# Fitting a minibinder to a bacterial TRAM domain

The target, a bacterial TRAM domain-containing protein, presents an exposed β-strand flanked by loops and an N-terminal tail. An 86-residue minibinder covers this surface, pairing its fourth strand with the target's strand.

Target sequence: MSSNSRPTFTTAQVTLTNQDEWYPLPDIKVGEGCEVVIKSKTGNTGEINVAHDDDDSKNGPFILDNPGDSLSLRIKNTTQIVVSSSVAGQVVEIITEK

Starting binder: NFVVLQILERLDYPPELVVVLSFSEELIEEYEKERIFRARLLFKGINKKGFKVTARVIARVYWERDSNGRWYFIWLIIDNAEHTYN

In silico complex, binder last:
Amino acid sequence: MSSNSRPTFTTAQVTLTNQDEWYPLPDIKVGEGCEVVIKSKTGNTGEINVAHDDDDSKNGPFILDNPGDSLSLRIKNTTQIVVSSSVAGQVVEIITEK
Amino acid sequence: NFVVLQILERLDYPPELVVVLSFSEELIEEYEKERIFRARLLFKGINKKGFKVTARVIARVYWERDSNGRWYFIWLIIDNAEHTYN
């Protein structure tokens, strides 16, 4: 009898209060072999910059240029992902499968 | 509060650095030997990286009844977390 294969997931939203400030994603568990999906909220007006918490990637970040743009990462420690925007108050949406 | 501590642990917030602004639980499913609650937590805290956060969390909390009629916590799932950096 299968009782342990039920999929579950967590959604999260992060408001990037100040412009040009790097904020870590909250610590949200990602299941083995699963990805975290990061999306710019459709109501955003600015870009979302995505980087690893090290200084090198912050200098050349992956950019979600448009509202609704997204990326998937296979990373277990979501707090190593940092995000920023040139516009204050932008929102990043996150989903993780467990 | 046990459920609050379970939520903070999963989100990696030191409880000594957290102020709970509101907390509620609502029974959403009940069976003879299982209960599921929806917990809603609003708090301000400082995460382990030193960022000040206001967070709103929705979680499901699972309890089971043993053969002696006692209710035991089984697990908690974070359904949603909204974080605002201050």

All structures and outcomes here come from computational predictions of the interface, with nothing measured. Each mutant is built from, and compared with, the best design so far, called the incumbent. Residues belong to the binder unless assigned to the target.

## The paired strand and its flanks

The first mutant combines F51→V, Y62→W and E82→H. In strand 3, F51 rests against target Y23 and P24 and Y62 grazes target R6; in strand 4, E82 meets target Q13. If these replacements are introduced, predicted binding weakens sharply. No reliable complex emerges. Valine may be too small to fill in for the ring, but the three effects cannot be separated.

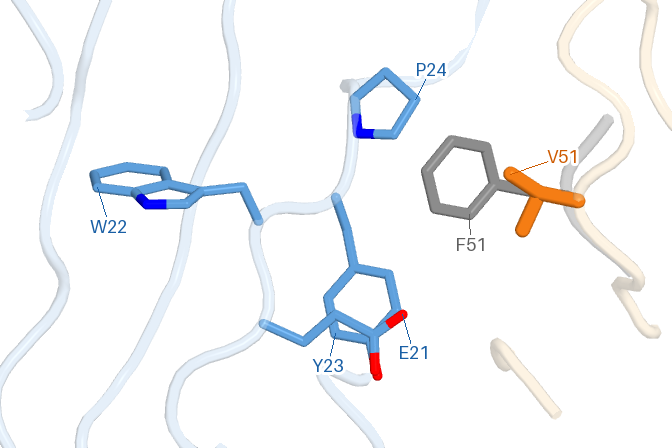
F51→V overlaid on the earlier pose, with the old side chain gray, the new one orange and target E21, W22, Y23 and P24 blue. Throughout, dashed lines are the polar contacts of just the one model drawn; some don't hold up in repeat predictions, and the text doesn't count them.

W75→E replaces a strand 4 tryptophan that brushes target R6. The model suggests that this leaves affinity higher than before, and the mutant becomes the incumbent. E75 makes no lasting contact that would explain the gain, though an acid may suit the arginine's neighborhood.

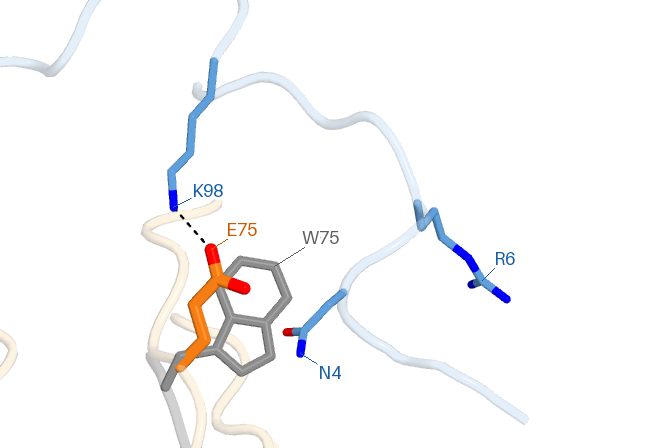
W75→E near target N4, R6 and K98.

Next come E34→L, H83→F and Y85→I. E34, in strand 2, skims target S2 and S3. In strand 4, H83 pairs with target Q13 and T15 and touches target P26, while Y85 lies against target V14, Y23 and P24. Of the two designs, the better predicted binder is the incumbent, by far. F83 keeps its pairing and adds target V14, but I85 loses both packing and a hydrogen bond at target P24, and T84 leaves target T15. Losing the tyrosine's reach is a plausible cause.

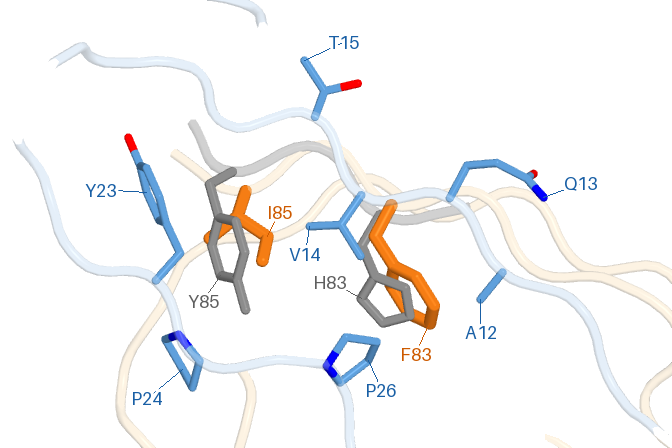
Y85→I and H83→F among target Q13, V14, T15, Y23, P24 and P26.

N47→D, I77→F and E82→L alter a faint strand 2 contact with target P24 and strand 4 contacts with target T8 and Q13, respectively. The combination is likely a major setback for predicted binding. The model settles on no dependable pose, leaving the cause unresolved.

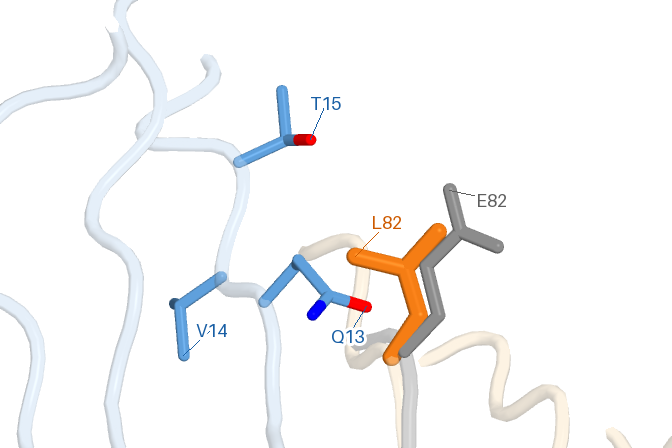
E82→L overlaid on the earlier pose beside target Q13, V14 and T15.

D12→K reverses the charge of a loop residue that sits against another acid, target D27. Honestly, this mutant looks like a wash in the model. K12 forms a salt bridge with target D27, but perhaps water screens the pair too well for it to matter.

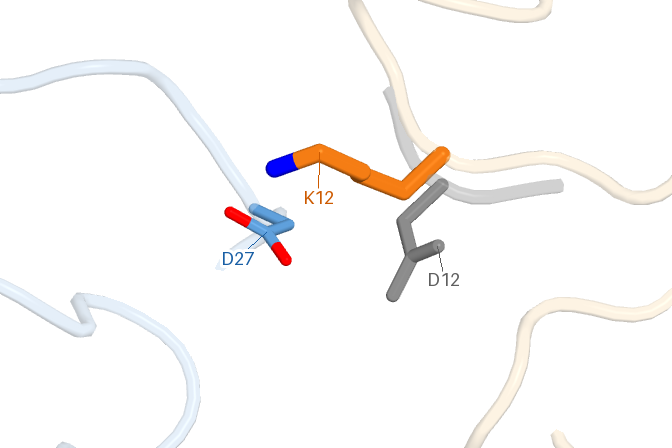
D12→K beside target D27.

D12→P, F51→R and E75→F change, respectively, the neighbor of target D27, the ring on target Y23 and P24, and an acid without a regular partner. With all three introduced, binding is expected to weaken greatly. No convincing pose is found. As with valine, removal of the F51 ring is a suspect but is not isolated.

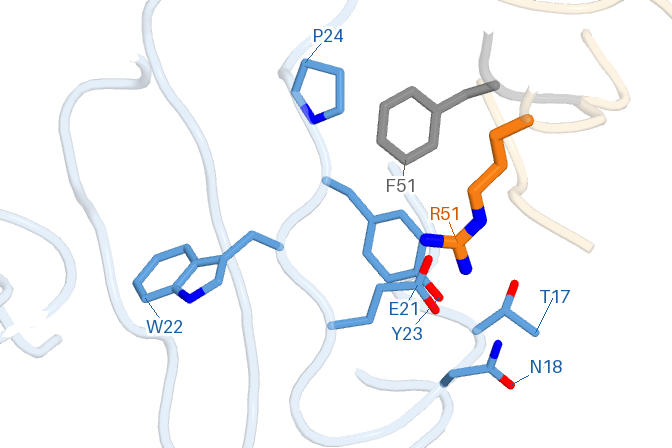
F51→R overlaid on the earlier pose near target W22, Y23 and P24.

## Around the target's termini

K52→P in strand 3 and E75→D affect residues lacking stable target contacts, while the accompanying D79→E lengthens one paired with target T11. The model leaves affinity about where it was. R60 gains contact with target P7, and I77 with target K98. E79 preserves the pairing, presumably because those hydrogen bonds use its backbone.

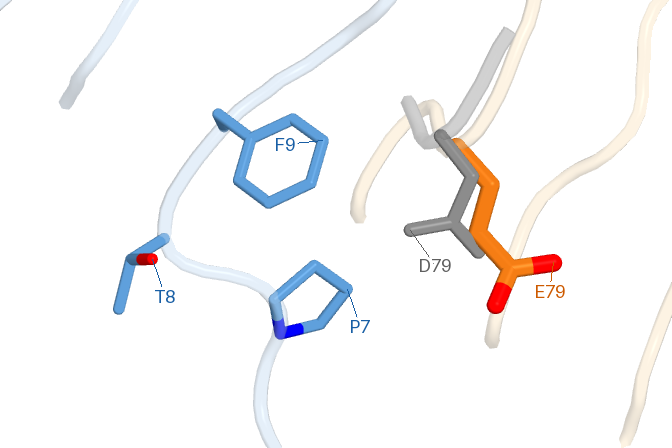
D79→E near target P7, T8 and F9.

E64→T changes a strand 3 residue with no consistent target partner. Between incumbent and mutant, the prediction favors neither. T64 is equally unengaged, which probably explains the tie.

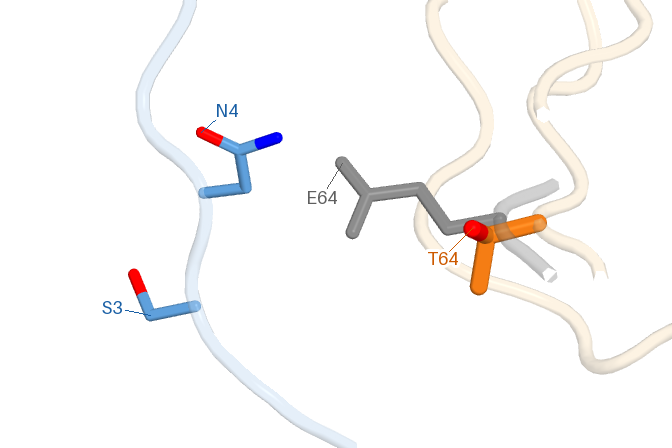
E64→T near target S3 and N4.

I77→A trims a side chain resting on target T8. In modelled binding, it is likely a wash. A77 touches target P7 instead, suggesting that bulk is dispensable here.

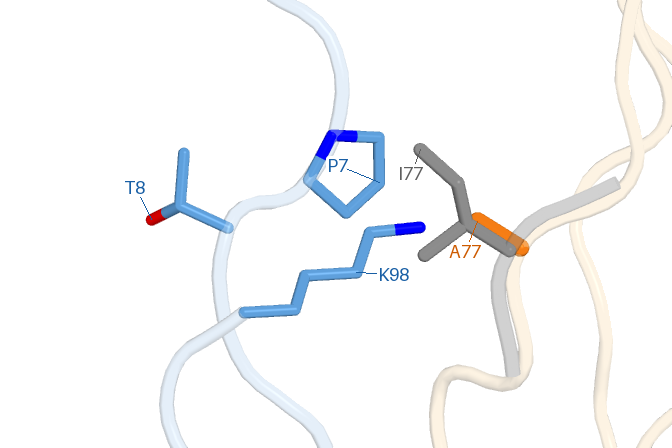
I77→A with target P7, T8 and K98.

L76→I reshapes a strand 4 residue that has no sustained contact with the target. The computed result looks much the same. I76 also stays clear, so this conservative exchange seems to have little to act on.

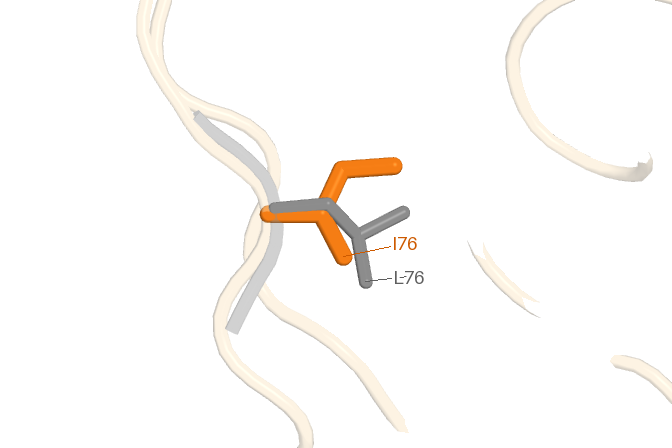
L76→I, with no target residue close enough to draw.

R10→E reverses a charge in helix 1, where the arginine only grazes target D27. If it is introduced, predicted binding improves, and the mutant becomes the incumbent. E10 forms a salt bridge with target K98 and lies against target K29, hydrogen-bonding to it through the binder backbone. E75 also gains contacts with target S5 and R6. An acid probably suits the two lysines better than arginine does.

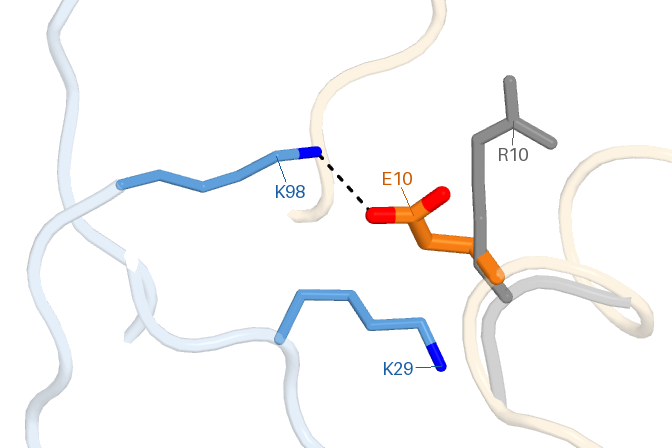
R10→E with target K29 and K98.

D79→Y puts a ring at the position paired with target T11. The model suggests lower affinity than before. The pairing survives, but hydrogen bonds from R60 to target T8 and from E75 to target R6 disappear. Since glutamate is tolerated here, lost charge or added bulk may be unsettling the nearby tail.

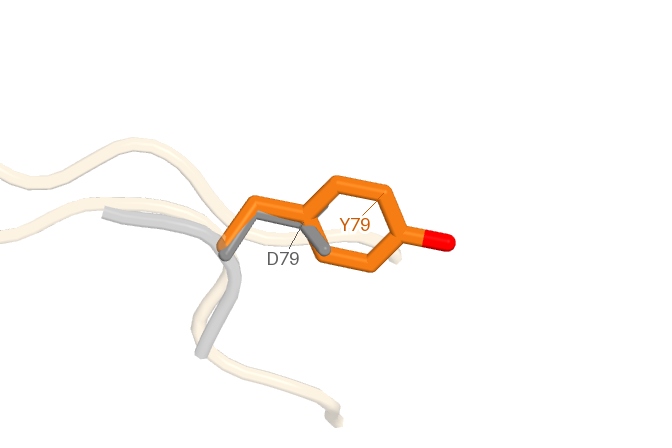
D79→Y, with no target residue within drawing range.

I74→D makes an acid of a strand 4 residue that leans on target N4. Neither design is the clearly better predicted binder, so the incumbent stays. D74 forms a salt bridge with target R6, and Y31 and E34 engage the tip of the tail. Losses may offset this, including hydrogen bonds from E10 to target K29 and from R60 to target T8.

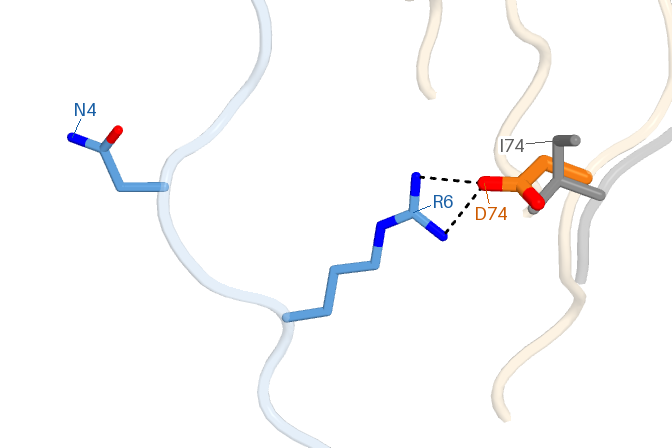
I74→D beside target N4 and R6.

## Along the binder's fourth strand

I74→D returns with A81→E and H83→V. I74 touches target N4, A81 pairs with target T11 and Q13, and H83 continues the pairing beside target P26. This set is predicted to be an improvement, and all three replacements carry forward. The pairing holds, V83 still meets target P26, both D74 and E64 form salt bridges with target R6, and R60 shifts to target P7. Because I74→D alone is neutral, the gain seems to require at least one companion. Valine's preference for β-strands may contribute.

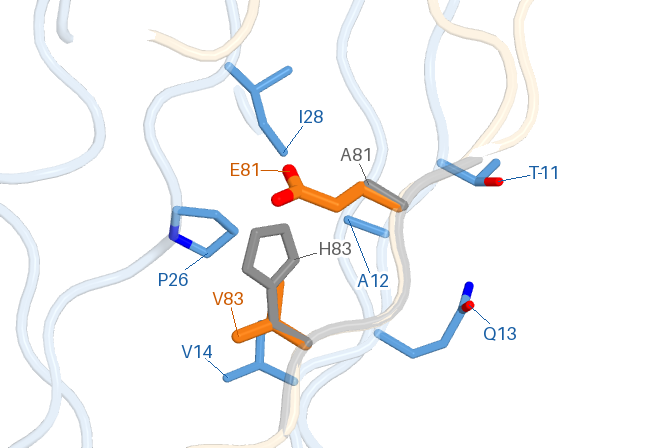
H83→V and A81→E along target T11, A12, Q13, V14 and P26.

Another mutant carries L11→H, E34→W and Y85→V. L11, in the helix, brushes target D27; E34 now bonds with target S3 and R6; Y85 covers target V14, Y23 and P24. Honestly, the prediction looks like a long step backward. No trustworthy pose remains. Removing both a salt bridge and the tyrosine could loosen the two ends of the interface.

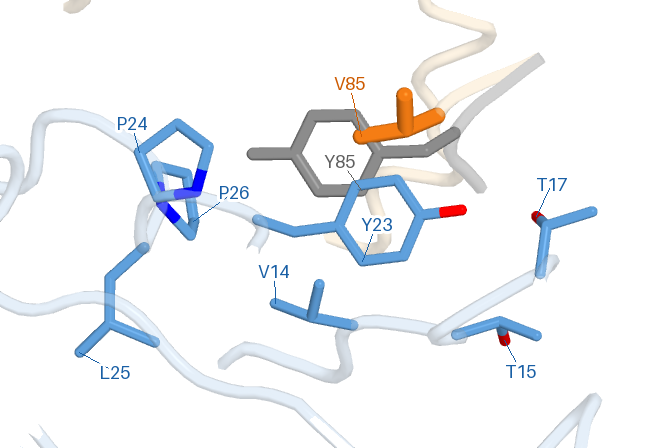
Y85→V overlaid on the earlier pose among target V14, T17, Y23 and P24.

R60→L, L76→F and E81→N alter, respectively, a strand 3 hydrogen bond to the backbone of target P7, a glancing contact with target K98, and a paired strand position. With these introduced, binding is expected to weaken. N81 stays paired, but L60 retains only packing, and E10 loses its salt bridge to target K98. The missing polar contacts may account for the decline.

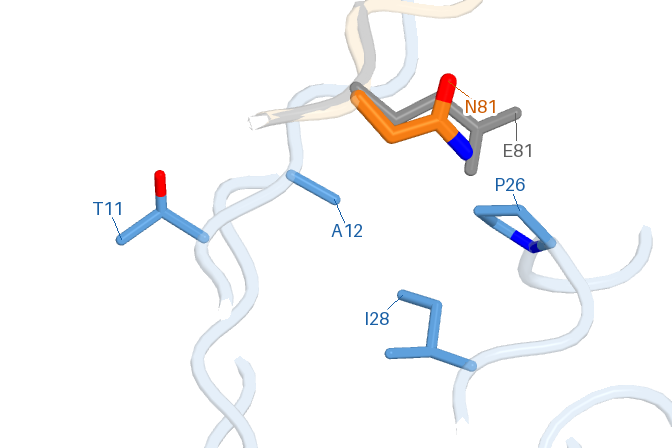
E81→N near target T11, A12, P26 and I28.

N80→E, E81→L and Y85→H all fall in strand 4. N80 hydrogen-bonds to target T11 and Q13, E81 pairs with the same two, and Y85 bonds to the backbone of target P24. The model puts affinity far lower than before. L81 adds packing on target A12 and P26, but E80 loses its hydrogen bonds, and H85 gives up target V14 and P24. Either loss could outweigh the new packing.

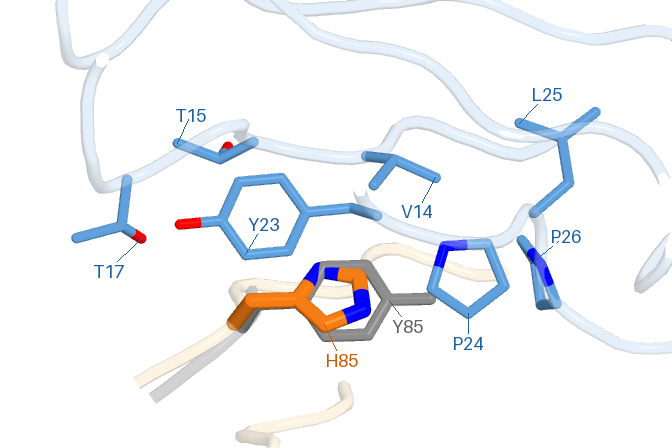
Y85→H among target V14, T17, Y23 and P24.

## The whole interface

The best design carries R10→E, I74→D, W75→E, A81→E and H83→V, and is predicted to bind far better than the start.

Final binder: NFVVLQILEELDYPPELVVVLSFSEELIEEYEKERIFRARLLFKGINKKGFKVTARVIARVYWERDSNGRWYFDELIIDNEEVTYN

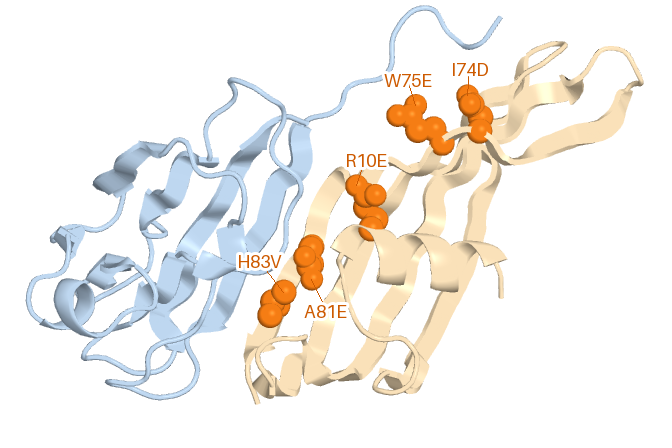
The final complex, with the target pale blue, the binder pale orange and side chains that differ from the start as orange spheres.

The predictions favor a strand whose positions 79, 81 and 83 pair with target T11, Q13 and T15, reinforced by the amide of N80. Glutamate at 81 and valine at 83 do well together with D74. Beside the strand, aromatic F51 and Y85 cover target Y23 and P24, and K49, never varied, forms a salt bridge with target D53. Near the basic termini, the predictions favor acids: E10 for target K29 and K98, and E34, E64, D74 and E75 around target R6.

They argue against tyrosine at 79 and against removing F51 or Y85, although those rings are only ever replaced alongside other residues. A new salt bridge alone, as at position 12 or 74, does not ensure better predicted binding.